Student: The target is an AraC family transcriptional regulator from Psychrobacter, possibly just one domain of it: MQTLTALLFDDFETLDLFGPIEMFGCLPEHYRLQFASLNGGIIHSKHGVAMQTVAVSELAHQTDILLMVGGMVLASKSITDHFCRR

The starting minibinder is: SPPPRVARVPWFAGGEAWSALIIFVRGPYNIFASREPDADGVRFLYADSPEARPSPAEARRAAEVIRLILRRVGDDLPDRFRDALEDALEWLEQ

Predicted starting complex, target first:
């Protein structure tokens, strides 16, 4: 049994999370799924799906696999402005 | 052999490509079941061997995403996760 922690940020791409989660969830005898955010609490997807999360600091020690959702990290306006060298 | 640190999960639905990063914080390796690509365009990349490596193009894309994550939130991550991301980046750039 391995623990997979999905680290979520506000406005995450809904299917970028749930695509991999569906595949890991089909193997419950191998994977325990947990959902985290930096500070815990409720995180909403880009399309308004509310996810209850735990602060990542509370889950890190038991995590075997970290799942990062790439779209939201790259699509942030602040990240885009920084990356584009304004 | 050092374990692979990153697996990419490309998704295709409605003609769009999606991606997520799967980073192994510690071993052992896992085998993912994947759907055949011709059904929904959904497939996993997985390693059931420590010698598996992504293509150079996949490695560059994953490294760019990891660098962006570390720049934006790296200081807010638990040390274990930041270290795993840094190790994955080093592995990708070999």

Every structure and binding outcome here is predicted by computation rather than measured.

The first trial makes I23V and R26Y in the binder. I23 pairs backbones with target L66, while R26 hydrogen-bonds to target H61 and D64 and forms a salt bridge with D64. What happens?

Tutor: Computed binding goes down, and no reliable pose emerges. Tyrosine cannot supply the charge for the salt bridge, and valine offers less packing surface, so either could be responsible.

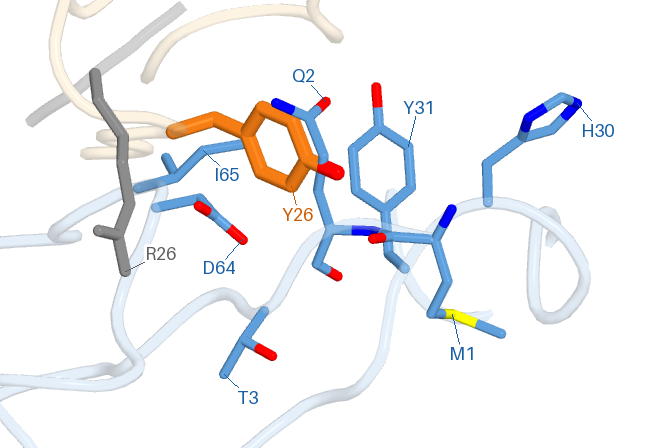
R26Y laid onto the earlier pose near target D64 and I65, with the old side chain gray, the new one orange and target residues blue. Throughout, dashed lines are the polar contacts of just the one model drawn; the discussion ignores those that don't recur across predictions.

Student: What about V25H and R80Q? Loop residue V25 pairs backbones with target D64, and helical R80 only grazes target A60 and H61.

Tutor: This scores below the starting design, with its placement uncertain. Histidine may disturb the backbone pairing that a compact valine supports.

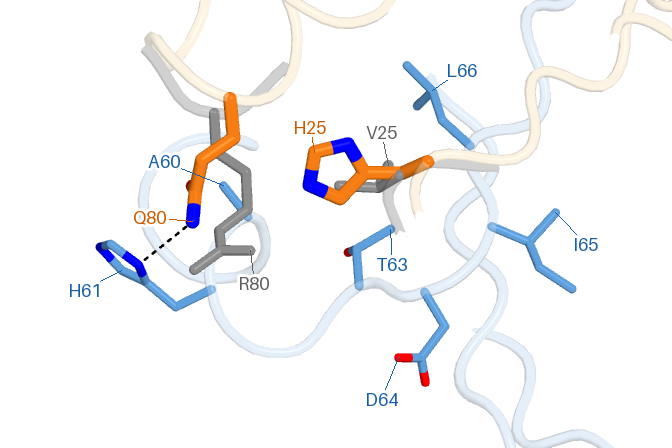
V25H and R80Q near target A60, H61 and D64.

Student: Next come F32L and V73N. Strand residue F32 brushes target F24 and Y31, and helical V73 brushes target L38.

Tutor: Computed binding rises sharply, and this becomes the current lead. L32 packs against target L27, H30 and Y31, with a backbone hydrogen bond to Y31, while N73 meets target F9 and L38. Leucine may fit where a rigid ring cannot, though the substitutions share the credit.

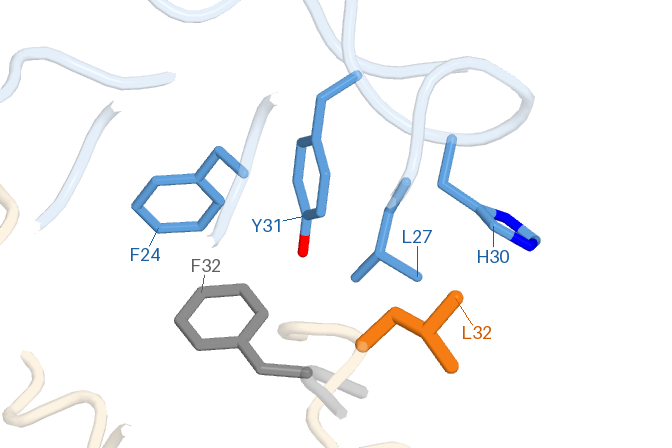
F32L among target F24, L27, H30 and Y31.

Student: And I66M with F81L? Both sit in helices, I66 against target M68 and F81 against target V56, A60, T63 and L66.

Tutor: The variant is predicted to bind much more weakly than the current lead, and its pose is unresolved. Leucine probably covers less of that largely nonpolar patch, and flexible methionine may add to the loss.

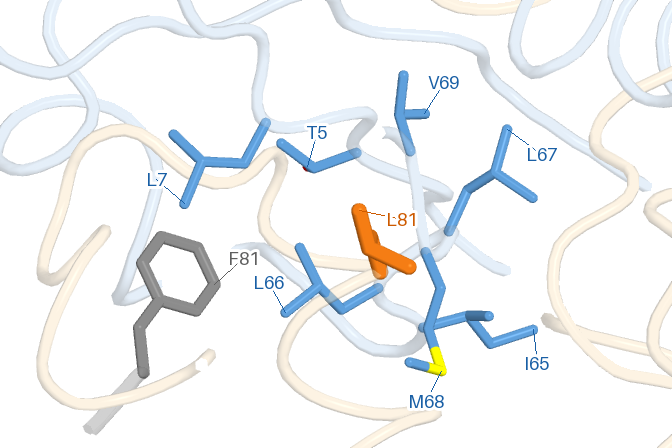
F81L laid onto the earlier pose, with target L7, L66 and M68.

Student: How do A20N and R80K fare? Strand residue A20 rests on target P20, and R80 still just skims target A60 and H61.

Tutor: They score far below the current lead, without a dependable pose. Lysine keeps the charge, so I suspect asparagine, which brings a larger, polar group to a nonpolar contact.

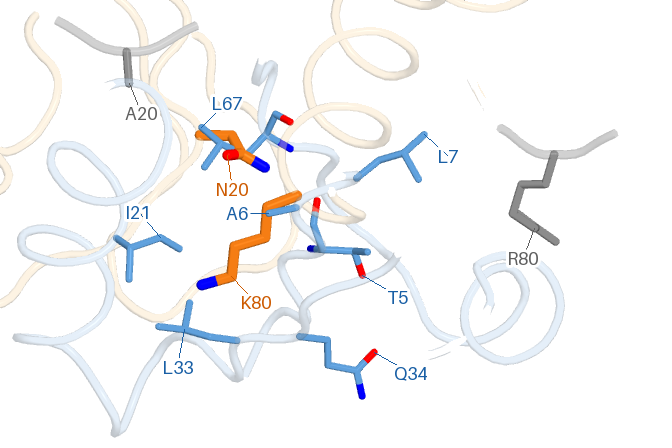
A20N and R80K laid onto the earlier pose, with target L7, I21 and L67.

Student: Take R26Q and N30H. R26 bonds to the backbone of target H61, Q62 and D64, besides its salt bridge; strand residue N30 hardly reaches target Q2.

Tutor: The pair is expected to hurt badly, and placement is again uncertain. Glutamine can hydrogen-bond but is neutral, which suggests the charge matters.

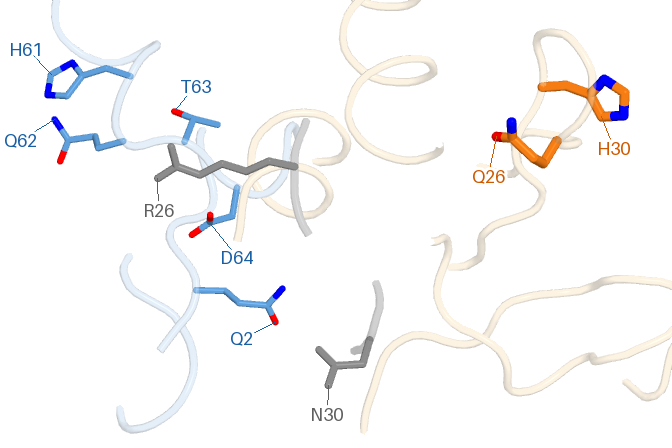
R26Q and N30H laid onto the earlier pose near target Q2, H61 and D64.

Student: What of the strand substitutions W18Y and F44Y? W18 lies against target L15 and T80, while F44 now has no consistent target contact.

Tutor: This is predicted to bind more tightly and becomes the current lead. The binder shifts, and Y18 packs on target K77, I79 and H82, hydrogen-bonding to H82. Binder W11 reaches target I79, and binder E16 forms a salt bridge with target K77. Y44 stays clear, so Y18, with its ring and hydroxyl, is the likelier contributor.

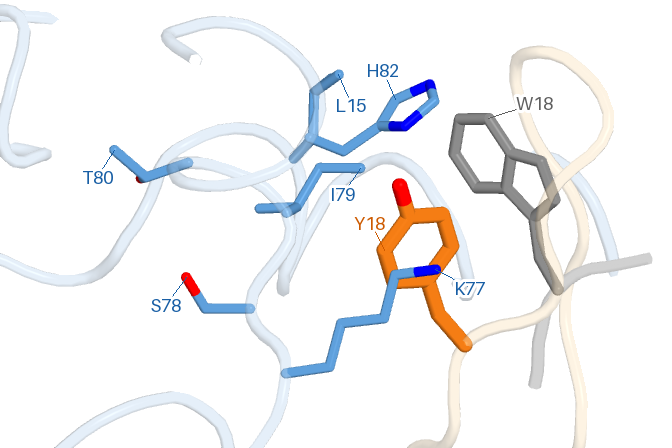
W18Y near target L15, K77, I79 and H82.

Student: Then R35M in a loop and A57M in a helix, where neither original residue steadily touches the target?

Tutor: Computed binding falls steeply. M35 meets target M23 and M57 finds no partner, while the binder moves and loses its contacts with target I79 and the K77 salt bridge. The new contact apparently cannot repay that, though why the pose moves is unclear.

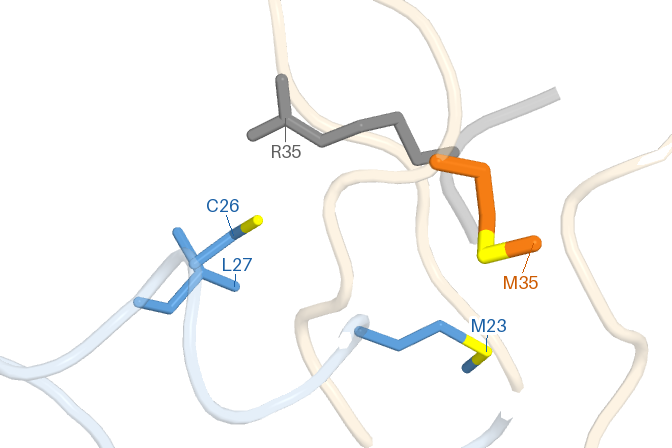
R35M beside target M23, C26 and L27.

Student: How about G14L and R72K? Loop residue G14 grazes target H82, and helical R72 leans on target L38.

Tutor: The result scores well below the current lead. In a shifted pose, L14 only brushes target L15, K72 loses contact, and the K77 salt bridge breaks. The loop may need glycine's flexibility, or lysine may pack less well than arginine.

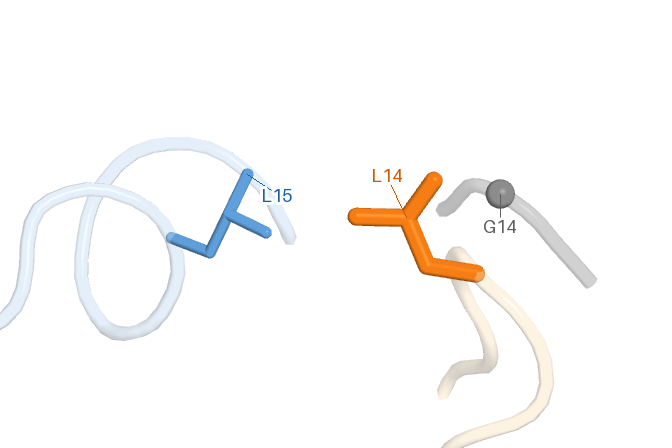
G14L near target L15, with the old binder laid onto the new pose.

Student: Now Y18P with F81L. Y18 holds target K77, I79 and H82, and F81 covers target A60 and T63.

Tutor: Much weaker binding is predicted, with no trustworthy pose. Both aromatic rings are gone, and proline lacks the backbone NH that strands use for pairing.

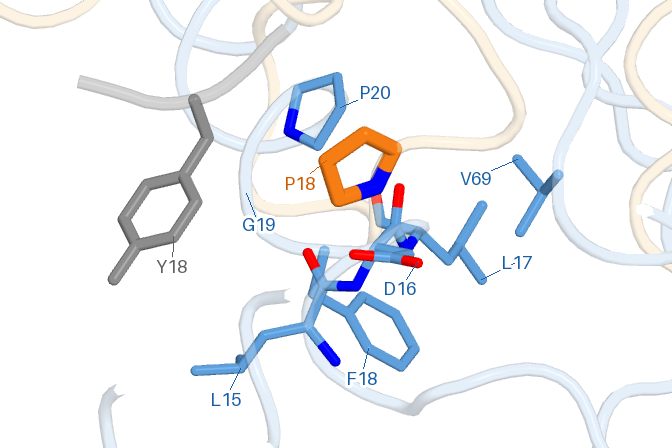
Y18P laid onto the earlier pose near target L15, D16 and P20.

Student: What do R26V and V65P do? R26 has its salt bridge to target D64, and helical V65 packs on target F9 and M68.

Tutor: Computed binding drops heavily, and the pose is undetermined. Valine removes the charge, and proline probably distorts the helix.

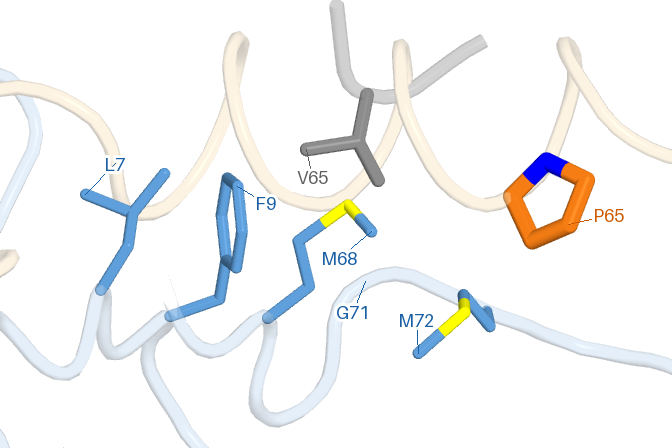
V65P laid onto the earlier pose near target L7, F9 and M68.

Student: Consider F24Y and L32F. Binder F24, in a strand, lightly touches target D64 and I65; L32 sits against target H30 and Y31.

Tutor: They are expected to hurt considerably. The binder shifts, Y24 just skims target D64, and F32 loses both the packing and the backbone bond to target Y31. That fits leucine suiting this spot, though F24Y clouds the comparison.

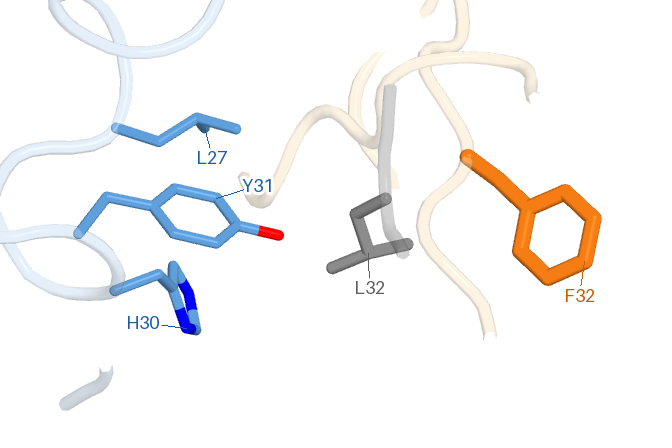
L32F near target L27, H30 and Y31.

Student: And A20S with P78S? A20 touches target P20, and loop residue P78 lies on target A60 and H61.

Tutor: This scores far below the current lead. S20 hydrogen-bonds to the backbone of target D16, S78 merely brushes target V56 and S57, and the displaced binder loses its contacts with target I79. A new hydrogen bond seems poor compensation for lost nonpolar packing.

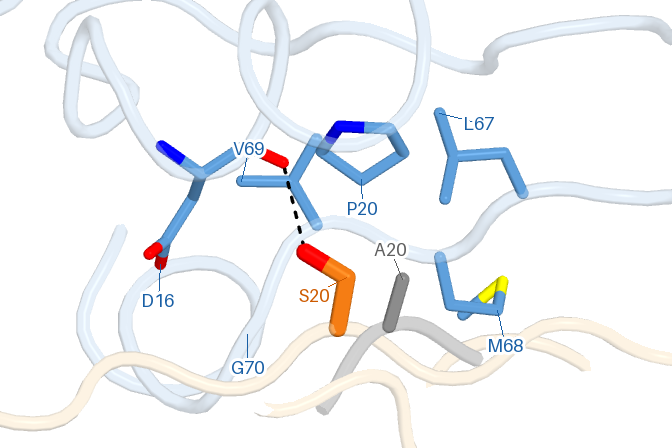
A20S near target D16, P20 and L67.

Student: What happens with R26G and F81L, given R26's salt bridge to target D64 and F81's packing on target A60 and T63?

Tutor: Computed binding goes down. In a shifted pose, G26 makes a backbone hydrogen bond to target D64 but no salt bridge, and L81 retains only target T63. Lost charge and reduced coverage are both plausible causes.

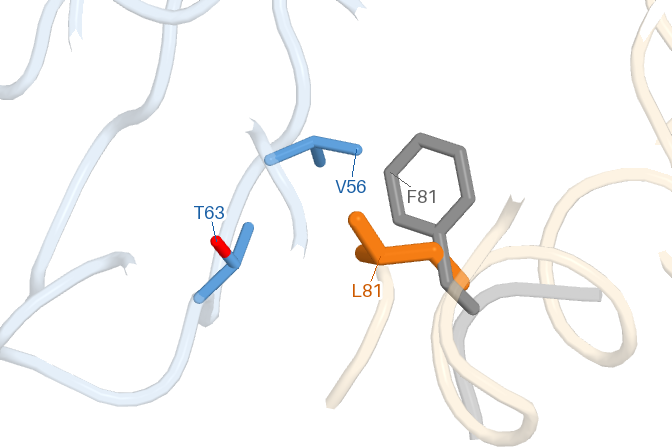
F81L near target V56 and T63, with the old binder laid onto the new pose.

Student: Next, Y18V and L32V. Y18 contacts target K77, I79 and H82, while L32 contacts target H30 and Y31.

Tutor: The variant is predicted to bind far more weakly. The pose changes, V18 lands on target D16 and P20, and V32 scarcely reaches target L27 and Y31. Valine suits strands but is probably too short for these contacts.

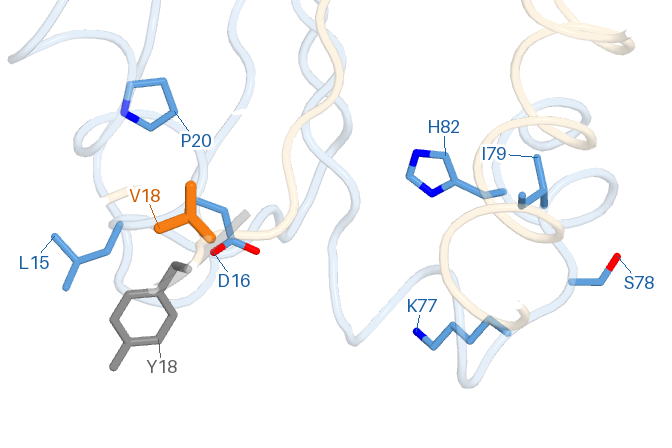
Y18V with target D16, P20, I79 and H82.

Student: How about L21I and V42W? Strand residue L21 pairs backbones with target M68, and loop residue V42 touches target L27.

Tutor: Computed binding goes up, making this the current lead. I21 keeps the pairing, W42 spreads across target M23, C26 and L27, and binder F24 gains packing on target I65. The broad ring probably covers more nonpolar surface, though isoleucine's preference for strands may also help.

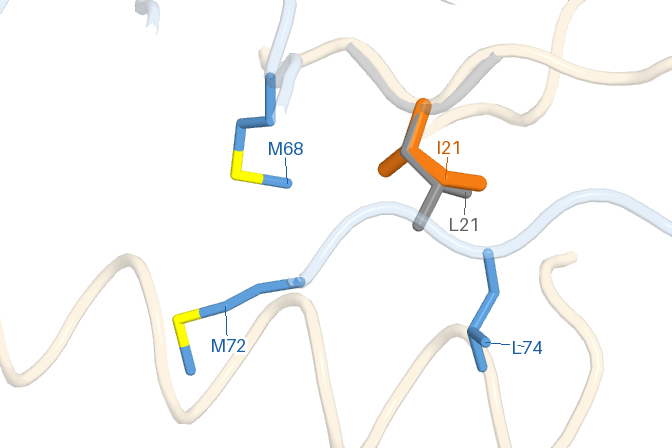
L21I beside target M68, M72 and L74.

Student: What about P28L and L32R? Loop residue P28 grazes target Q2; L32 packs on target H30 and bonds through its backbone to target Y31.

Tutor: These score far below the current lead. L28 packs on target Q2, and R32 keeps the backbone bond but loses target H30. The binder also shifts, giving up packing on target P20, I65 and I79. A long, charged side chain may fit poorly here, or the loop may need proline's rigidity.

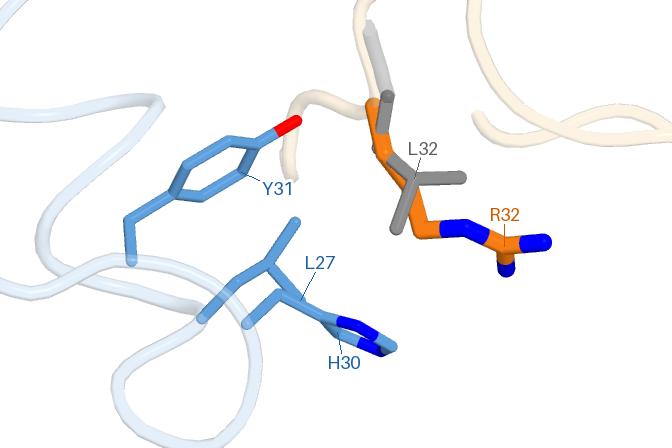
L32R near target L27, H30 and Y31.

Student: And the strand substitutions E16L and I22M? E16 rests on target H82, and I22 on target I65 and L67.

Tutor: They are expected to hurt greatly, and no pose is convincing. Methionine may loosen the pairing strand, while leucine removes an acid near the target's basic residues.

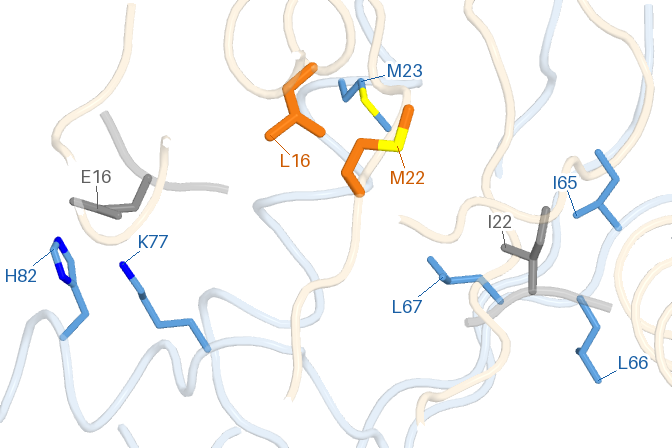
I22M and E16L laid onto the earlier pose near target I65, L67 and H82.

Student: Which design is best overall?

Tutor: The one carrying W18Y, L21I, F32L, V42W, F44Y and V73N, predicted to bind far more tightly than the start, with a confident interface: SPPPRVARVPWFAGGEAYSAIIIFVRGPYNILASREPDADGWRYLYADSPEARPSPAEARRAAEVIRLILRRNGDDLPDRFRDALEDALEWLEQ

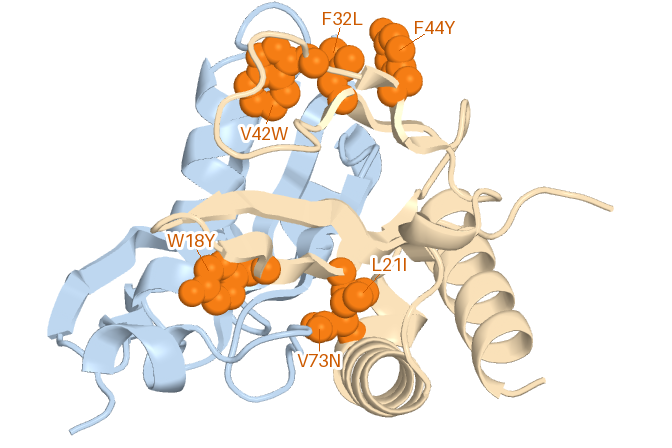
The final complex, with the target pale blue, the binder pale orange and side chains that differ from the start as orange spheres.

Student: So what does this target want from a binder?

Tutor: The predictions favor a strand whose backbone, at binder positions 21, 23 and 25, pairs with target M68, L66 and D64, using branched nonpolar side chains, followed by arginine at 26 for target D64.

Around that, they favor tyrosine at binder position 18 for target I79 and H82, alanine at 20 for target P20, leucine at 32 for target H30, and tryptophan at 42 for target M23, C26 and L27. Binder W11 covers target P20, M23 and I79, binder V65 meets target F9 and M68, and binder P78 and F81 cover the patch around target A60.

They disfavor losing the charge at binder position 26, shrinking the rings at 18 or 81, polar residues at 20, phenylalanine, valine or arginine at 32, and proline at 18 or 65. Since substitutions always come in pairs, each single-position preference remains an inference.